Designing a minibinder against a Streptomyces HAAS signaling domain-containing protein

The binder covered a helical surface near the N-terminus of the target, a HAAS signaling domain-containing protein from Streptomyces. This surface mixed exposed hydrophobic side chains with charged and polar ones. Every effect described here came from the scoring of a computer-predicted interface, and neither the structures nor the outcomes were confirmed by experiment.

Target sequence: MGIESDQLVFDYLSRVGDLAQRRQLSSKARMGLVASLRDEIARQRKDGGADSPAAVRRILARLGPPDAVVSAVEDGGPALPGQRAVEEPGPWEAESRGGV

Starting binder, 94 residues: PSKKEILKEKVEKFLDELEEVIETTKDLKKLKKKAKKIIKKYKKQGVSNDDVAWVIFQFKTLLDTISDDNEGYLEYIQNKYNEMKEKLKKILKK

The predicted pose of the binder on its target:
Amino acid sequence: MGIESDQLVFDYLSRVGDLAQRRQLSSKARMGLVASLRDEIARQRKDGGADSPAAVRRILARLGPPDAVVSAVEDGGPALPGQRAVEEPGPWEAESRGGV
Amino acid sequence: PSKKEILKEKVEKFLDELEEVIETTKDLKKLKKKAKKIIKKYKKQGVSNDDVAWVIFQFKTLLDTISDDNEGYLEYIQNKYNEMKEKLKKILKK
């Protein structure tokens, strides 16, 4: 059961998004940041078998507190530590996957 | 009708459609599929307000984050929808 783990991820993403909004990042930048974090967290959960709340907290700790993540984007850095900018769209508006 | 009134009408229609799905669909996988379709339809109508787009994006992020396999999420989704609805109404009042 991953309900608590999923809620921890969504809460982190929400805190990052709310902080980015308070710091007046553009809507496109906020969406890109949150989408990138969501995808990276999902990747690390899969790679590490991180279904427990404790495992998710370790992933989030490696990403850093919301304040640090938002500050890095304001400085023009990558949204995630160690993540390179890939051709994949980060913003939800750029997603063209079928929602069927 | 002003741009603000057009936006309000589009958001209200979006909320009516989404609320019906959330209230009547009891299968989580079906609910997520239908809800994402409604969000996609709204996006194609040319959203011009960044604040509205941001709030809807956060709800879509919820749908993309939770797994399909726990019916306990139905109540959670309803609560998060209610939060989104109130945020959108607040934006439209301004």
């Amino acid at each position: 059961m991953g309900i608590e783990s999923d809620q921890l991820v969504f809460d982190y993403l929400s805190r990052v998004g709310d902080l980015a909004q308070r710091r007046q990042l553009s809507s496109k930048a906020r969406m890109g940041l949150v989408a990138s974090l969501r995808d990276e967290i999902a990747r690390q959960r899969k790679d590490g078998g991180a279904d427990s709340p404790a495992a998710v907290r370790r992933i989030l700790a490696r990403l850093g507190p919301p304040d640090a993540v938002v500050s890095a984007v304001e400085d023009g850095g990558p949204a995630l530590p160690g993540q390179r900018a890939v051709e994949e769209p980060g913003p939800w508006e750029a997603e063209s996957r079928g929602g069927v | 009708p002003s741009k603000k009134e057009i936006l309000k009408e589009k958001v209200e229609k979006f909320l009516d459609e989404l609320e019906e799905v959330i209230e009547t669909t009891k299968d989580l996988k079906k609910l997520k599929k239908k809800a994402k379709k409604i969000i996609k339809k709204y996006k194609k109508q040319g959203v011009s307000n960044d604040d509205v787009a941001w709030v809807i994006f956060q709800f879509k992020t919820l749908l993309d984050t939770i797994s399909d396999d726990n019916e306990g999420y139905l109540e959670y989704i309803q609560n998060k929808y209610n939060e989104m609805k109130e945020k959108l109404k607040k934006i439209l009042k301004k």

In the starting model, the binder's third helix lay across target Phe10, Met31 and Val34, while the following loop and fourth helix reached target Ile3 and Asp6. Target Trp92, in a C-terminal stretch rich in glycine and proline, also met the binder. All substitutions were made in the binder, and each step was compared with the parent sequence, meaning the best design up to that point.

1. Trp54Tyr/Phe57Leu/Tyr73Asn changed aromatic residues in the third and fourth helices. Trp54 had rested on target Gly17, Arg30 and Met31, and Phe57 on Met31, Val34 and Trp92. Tyr73 had touched target Ile3 and hydrogen-bonded to Asp6. The predicted effect was negative. In a shifted pose, Tyr54 hydrogen-bonded to the target backbone at Gly17 and Asp18 but left Met31, Leu57 retained only Met31, and Asn73 kept only the Asp6 bond. The new polar contacts probably failed to repay the lost hydrophobic packing.

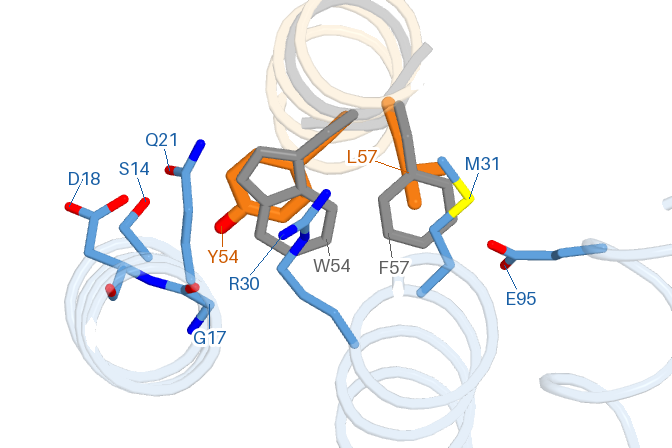
Trp54Tyr/Phe57Leu near target Gly17, Asp18, Arg30 and Met31, with old side chains in gray, new ones in orange and target residues in blue. Dashes in these pictures mark polar contacts in a single prediction; a bond that most other predictions lack is treated as absent in the text.

2. Lys80Trp replaced a fourth-helix lysine that had grazed target Phe10. The variant scored below the parent sequence. The tryptophan found no lasting partner, the binder moved, and its Thr61 lost Phe10. A bulky ring apparently did not fit this edge of the site.

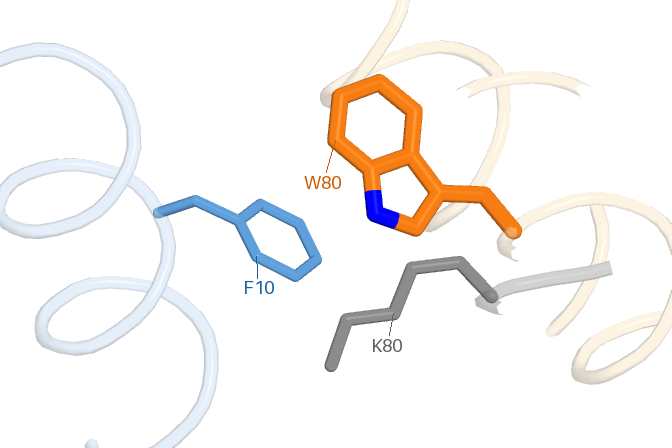
Lys80Trp beside target Phe10.

3. Asp68Asn removed a charge from the loop after the third helix, at a position with no stable target contact. The prediction was essentially unchanged. Asn68 likewise stayed clear of the target.

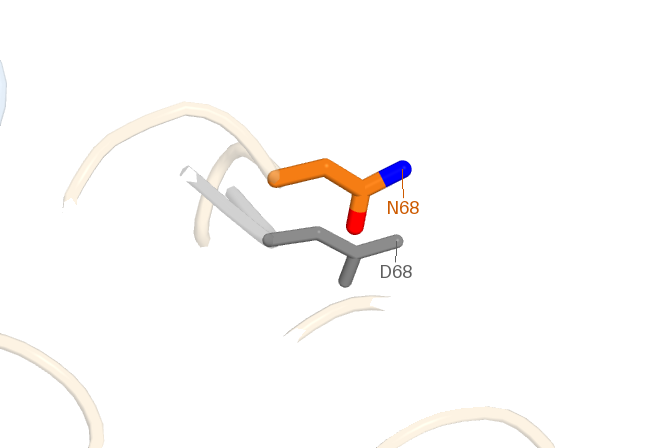
Asp68Asn, with no target residue close enough to be drawn.

4. Lys33Leu/Lys60Arg/Leu62Phe spanned the second and third helices. Lys33 had been away from the interface, Lys60 near the like charge of target Arg38, and Leu62 against target Phe10. The design scored level with the parent sequence. The pose shifted, and neither Leu33 nor Arg60 held a target contact. Phe62 still met Phe10, suggesting room there for another hydrophobic side chain.

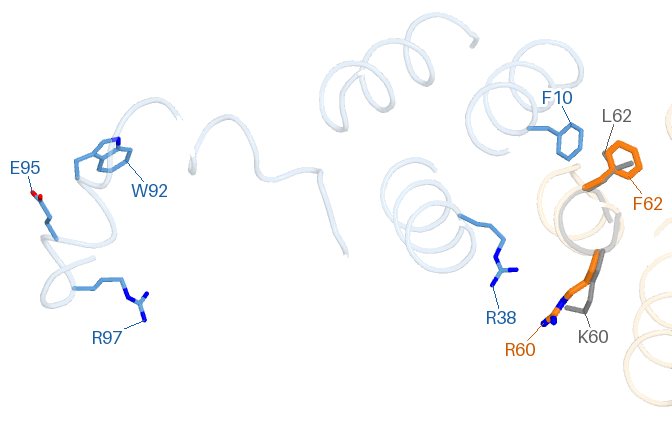
Lys60Arg/Leu62Phe with target Phe10 and Arg38.

5. Asp50Asn/Trp54Glu/Thr65Val ran along the third helix, where Asp50 had touched target Ser27, Trp54 had covered Gly17, Arg30 and Met31, and Thr65 had met Val9 and Phe10. This combination underperformed in silico. In the altered pose, Asn50 left Ser27 and Glu54 merely brushed target Gln21, although Val65 added contact with Asp6. Exchanging the broad indole ring for a small charged group was the likeliest cost, but it was not tested alone.

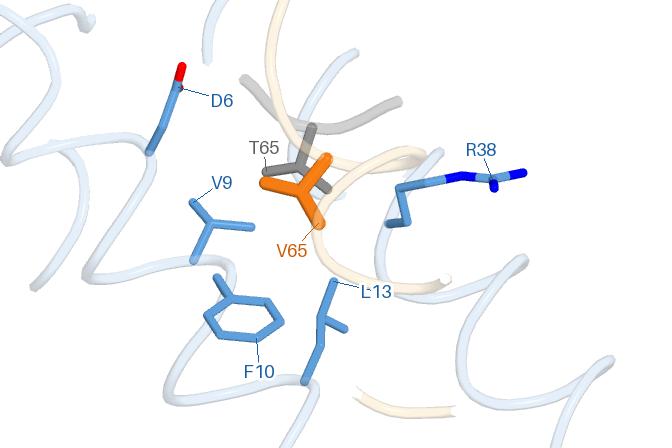
Thr65Val among target Asp6, Val9 and Phe10.

6. Lys43Glu/Trp54Val/Phe57Tyr altered a second-helix lysine that had leaned on target Trp92, along with the aromatic pair over target Arg30, Met31 and Val34. The predicted effect was strongly negative. The binder could not be placed reliably, so no new contacts could be read. Valine offers far less surface than tryptophan, and tyrosine may have pushed a hydroxyl into a nonpolar patch.

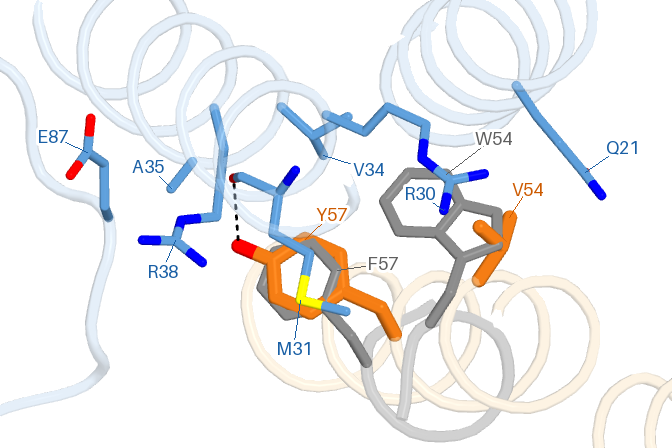
Trp54Val/Phe57Tyr near target Arg30, Met31 and Val34.

7. Phe57Tyr/Thr65Glu/Asn70Leu involved the phenylalanine on target Met31, Val34 and Trp92, the threonine on Val9 and Phe10, and a loop asparagine on Ile3. The result fell far below the parent sequence, and the model settled on no trustworthy arrangement. Besides the added hydroxyl, a plausible liability was a glutamate facing hydrophobic residues near the acidic target Asp6.

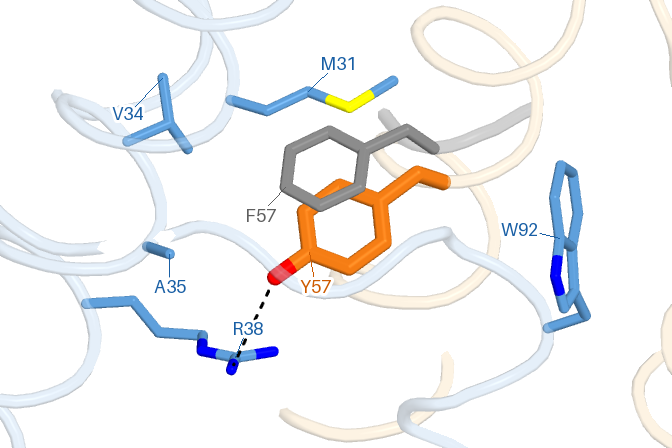
Phe57Tyr with target Met31, Val34 and Trp92.

8. Phe57Asn/Leu62Val/Tyr76Val shortened several side chains. Phe57 had covered target Met31, Val34 and Trp92, Leu62 had pressed on Phe10, and fourth-helix Tyr76 had skimmed Gln7 and Phe10. The variant underperformed badly in silico. Its placement was too uncertain to interpret, but stripping nonpolar surface from both the Met31 and Phe10 regions probably left too little to position it.

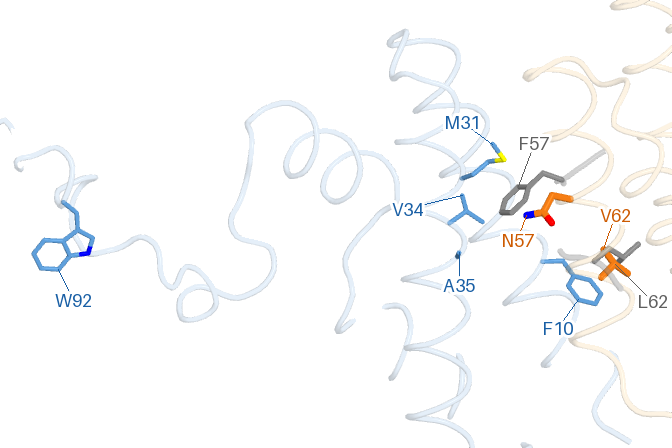
Phe57Asn/Leu62Val near target Phe10, Met31 and Val34.

9. Gln58Met changed a third-helix glutamine that had only lightly touched target Phe10 and Asp18. It outperformed the parent sequence in silico and was carried forward. Met58 packed against both Phe10 and Val34, while the pose adjusted and binder Lys43 left target Trp92. A flexible nonpolar chain of similar length seemingly suited the space between these hydrophobic residues better than an amide.

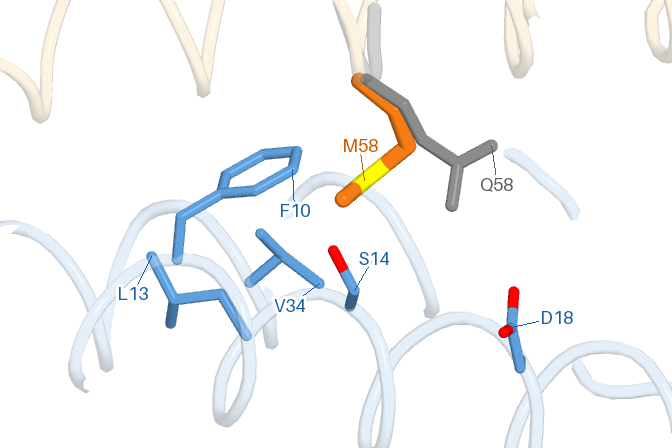
Gln58Met with target Phe10, Leu13, Asp18 and Val34.

10. Glu9Lys/Thr65Val/Asp68Asn combined changes at first-helix Glu9 and loop Asp68, both out of contact, with one at Thr65, which had touched target Val9 and Phe10. The predicted effect was positive, and this design became the parent sequence. Val65 lay against target Asp6 and Val9, while Lys9 and Asn68 had no steady partners. Trading a hydroxyl for a methyl beside Val9 may have helped, as may reducing negative charge, but the contributions were not separated.

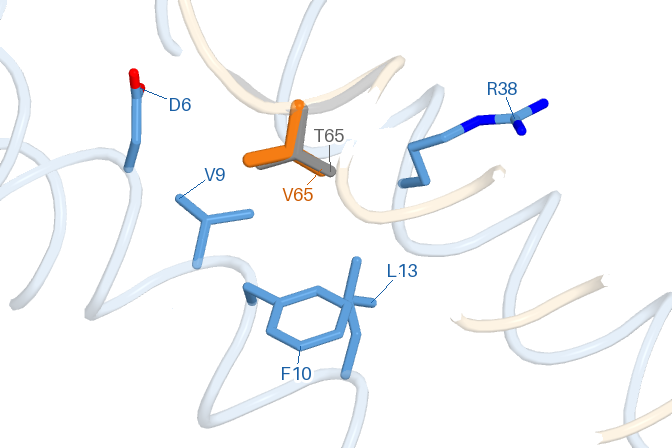
Thr65Val near target Asp6, Val9 and Phe10, with the old binder laid onto the new pose.

11. Phe57Leu, this time alone, replaced the ring lying on target Met31, Val34 and Trp92. It scored far below the parent sequence. Leucine reached only Met31, and binder Thr61 lost target Phe10. Hydrophobicity by itself was evidently insufficient, and the position seemed to need the reach and flat shape of a phenyl ring.

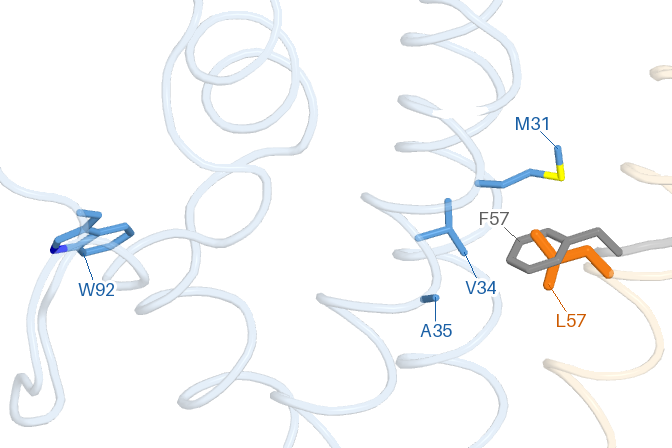
Phe57Leu beside target Met31, Val34 and Trp92.

12. Lys36Ala/Asp69Ser/Tyr73Asn changed second-helix Lys36 and loop Asp69, neither in contact, and the tyrosine that had touched target Ile3 and hydrogen-bonded to Asp6. The design scored above the parent sequence and replaced it. Ala36 and Ser69 stayed off the target, and Asn73 hydrogen-bonded to target Gln7. Binder Ile66 now met Asp6, Tyr76 packed on Phe10 and hydrogen-bonded to Asp11, and Lys60 was no longer close to target Arg38. The smaller residue at 73 may have let its neighbors settle closer, though it had also been part of the unfavorable combination in step 1 and was never tested alone.

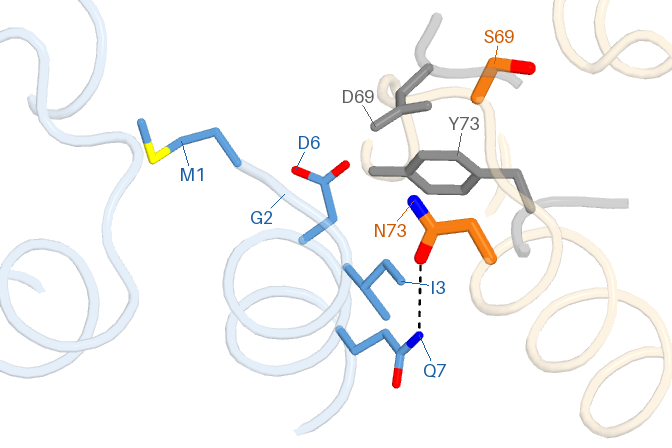
Asp69Ser/Tyr73Asn near target Ile3, Asp6 and Gln7.

13. Asp50Arg/Trp54Leu/Asn68Asp affected the aspartate on target Ser27, the tryptophan now spanning Gly17, Arg30, Met31 and Val34, and the asparagine that now made a backbone hydrogen bond with Asp6. The predicted effect was large and negative. The pose moved, Arg50 scarcely reached Ser27, Leu54 kept only Arg30, and Asp68 lost its bond. Leucine probably covered too little, and the new charges could have been repelled by target Arg30 and Asp6.

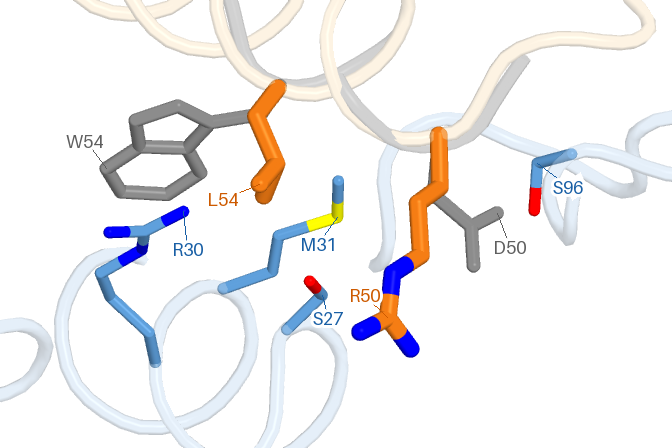
Asp50Arg/Trp54Leu near target Ser27, Arg30 and Met31, with the old binder laid onto the new pose.

14. Asp50Leu/Trp54Val/Leu62Phe replaced the residues on target Ser27, on the patch around Gly17 and Met31, and on Phe10, respectively. The variant ranked far beneath the parent sequence in silico, with no dependable binding geometry. Since Leu62Phe had appeared without evident harm in step 4, suspicion fell on the other substitutions, especially the loss of the indole.

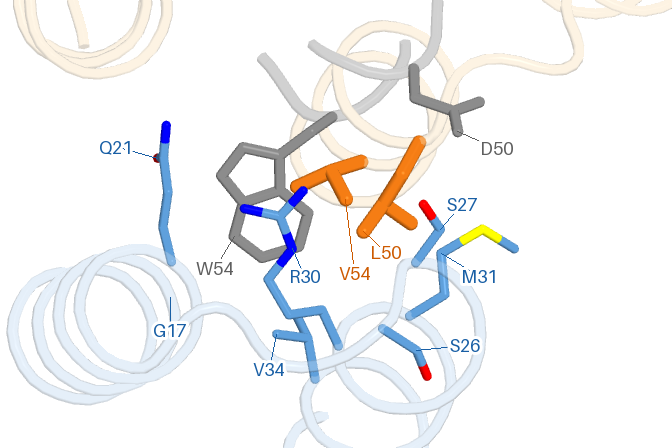
Asp50Leu/Trp54Val with target Gly17, Ser27, Arg30 and Met31.

15. Lys80Asn shortened a lysine that by now packed against target Phe10. Here the predicted effect was negative. Asn80 made only glancing contact with the ring. Together with step 2, this suggested that lysine's long, slender hydrocarbon stem fitted where shorter or bulkier groups did not.

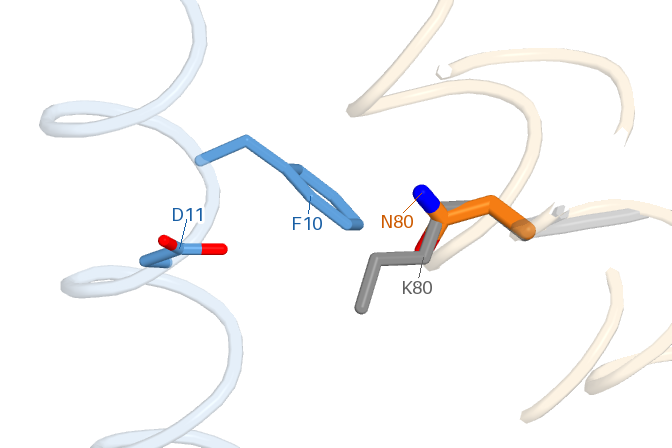
Lys80Asn beside target Phe10 and Asp11.

16. Ala53Phe enlarged a third-helix residue at the fringe of target Met31. It made no appreciable difference in silico and was not kept. The phenylalanine also just brushed Met31, so its extra surface apparently went unused.

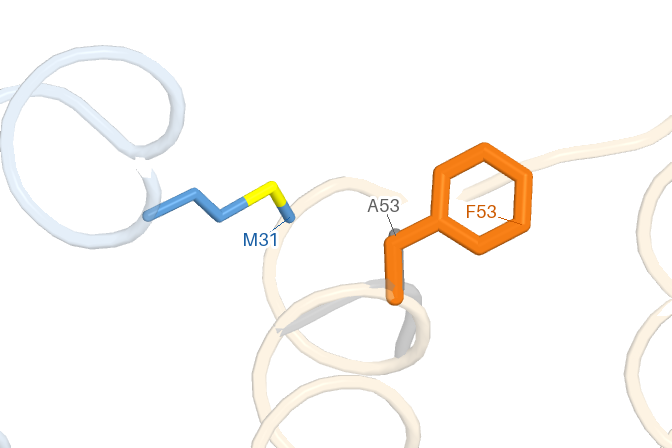
Ala53Phe next to target Met31.

17. Phe57Trp/Leu62Trp/Tyr76Val changed the phenylalanine on target Met31 and Val34, the leucine on Phe10, and the tyrosine that touched Gln7 and Phe10 and hydrogen-bonded to Asp11. The design scored far below the parent sequence. Trp57 additionally reached target Ala35, Pro91 and Trp92, and Trp62 stayed on Phe10, but Val76 met only Ile3. The pose shifted, and binder Asp50, Thr61 and Ser67 lost contacts. The larger rings may have displaced the helix, while valine could not reproduce the tyrosine's hydrogen bond.

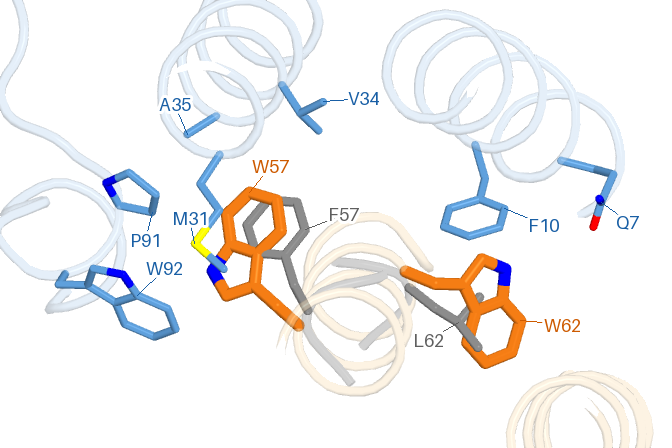
Phe57Trp/Leu62Trp near target Phe10, Met31, Val34 and Trp92, with the old binder laid onto the new pose.

The best design came from step 12 and carried Glu9Lys/Lys36Ala/Gln58Met/Thr65Val/Asp68Asn/Asp69Ser/Tyr73Asn. It scored far above the starting binder, and its interface was predicted with confidence.

Final sequence: PSKKEILKKKVEKFLDELEEVIETTKDLKKLKKKAAKIIKKYKKQGVSNDDVAWVIFMFKTLLDVISNSNEGNLEYIQNKYNEMKEKLKKILKK

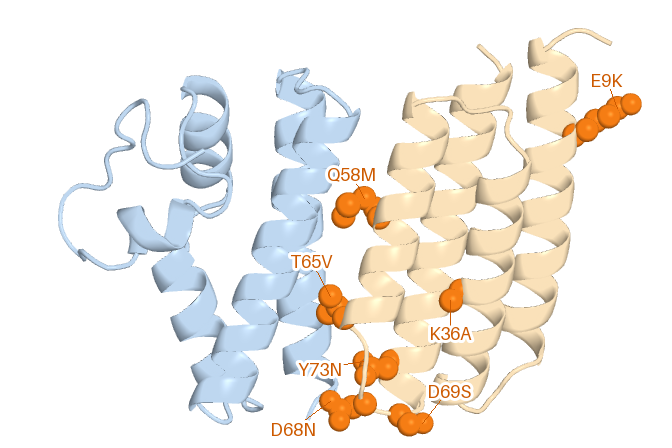
The whole final complex, with the target in pale blue, the binder in pale orange and side chains that differ from the start as orange spheres.

The predictions favored a hydrophobic core on the binder's third helix: tryptophan at 54 over target Gly17, Arg30, Met31 and Val34, phenylalanine at 57 on Met31 and Val34, and methionine at 58 between Phe10 and Val34. Single substitutions supported the choices at 57 and 58, whereas the case for Trp54 rested on combinations, all of them unfavorable when it was replaced. Binder Thr61, Leu62, Tyr76 and the long stem of Lys80 surrounded target Phe10, with Val65 nearby on Val9.

Around this core, the favored design had polar partners: binder Asp64 in a salt bridge with target Arg38, Ser67 and Asn68 hydrogen-bonded to Asp6, Asn73 to Gln7, and Tyr76 to Asp11. Contact with target Trp92 appeared dispensable. The predictions argued against shrinking the aromatics at 54 and 57 or putting a short or bulky residue at 80. Less firmly, they also disfavored polar groups or a larger ring at 57, glutamate at 65 and valine at 76.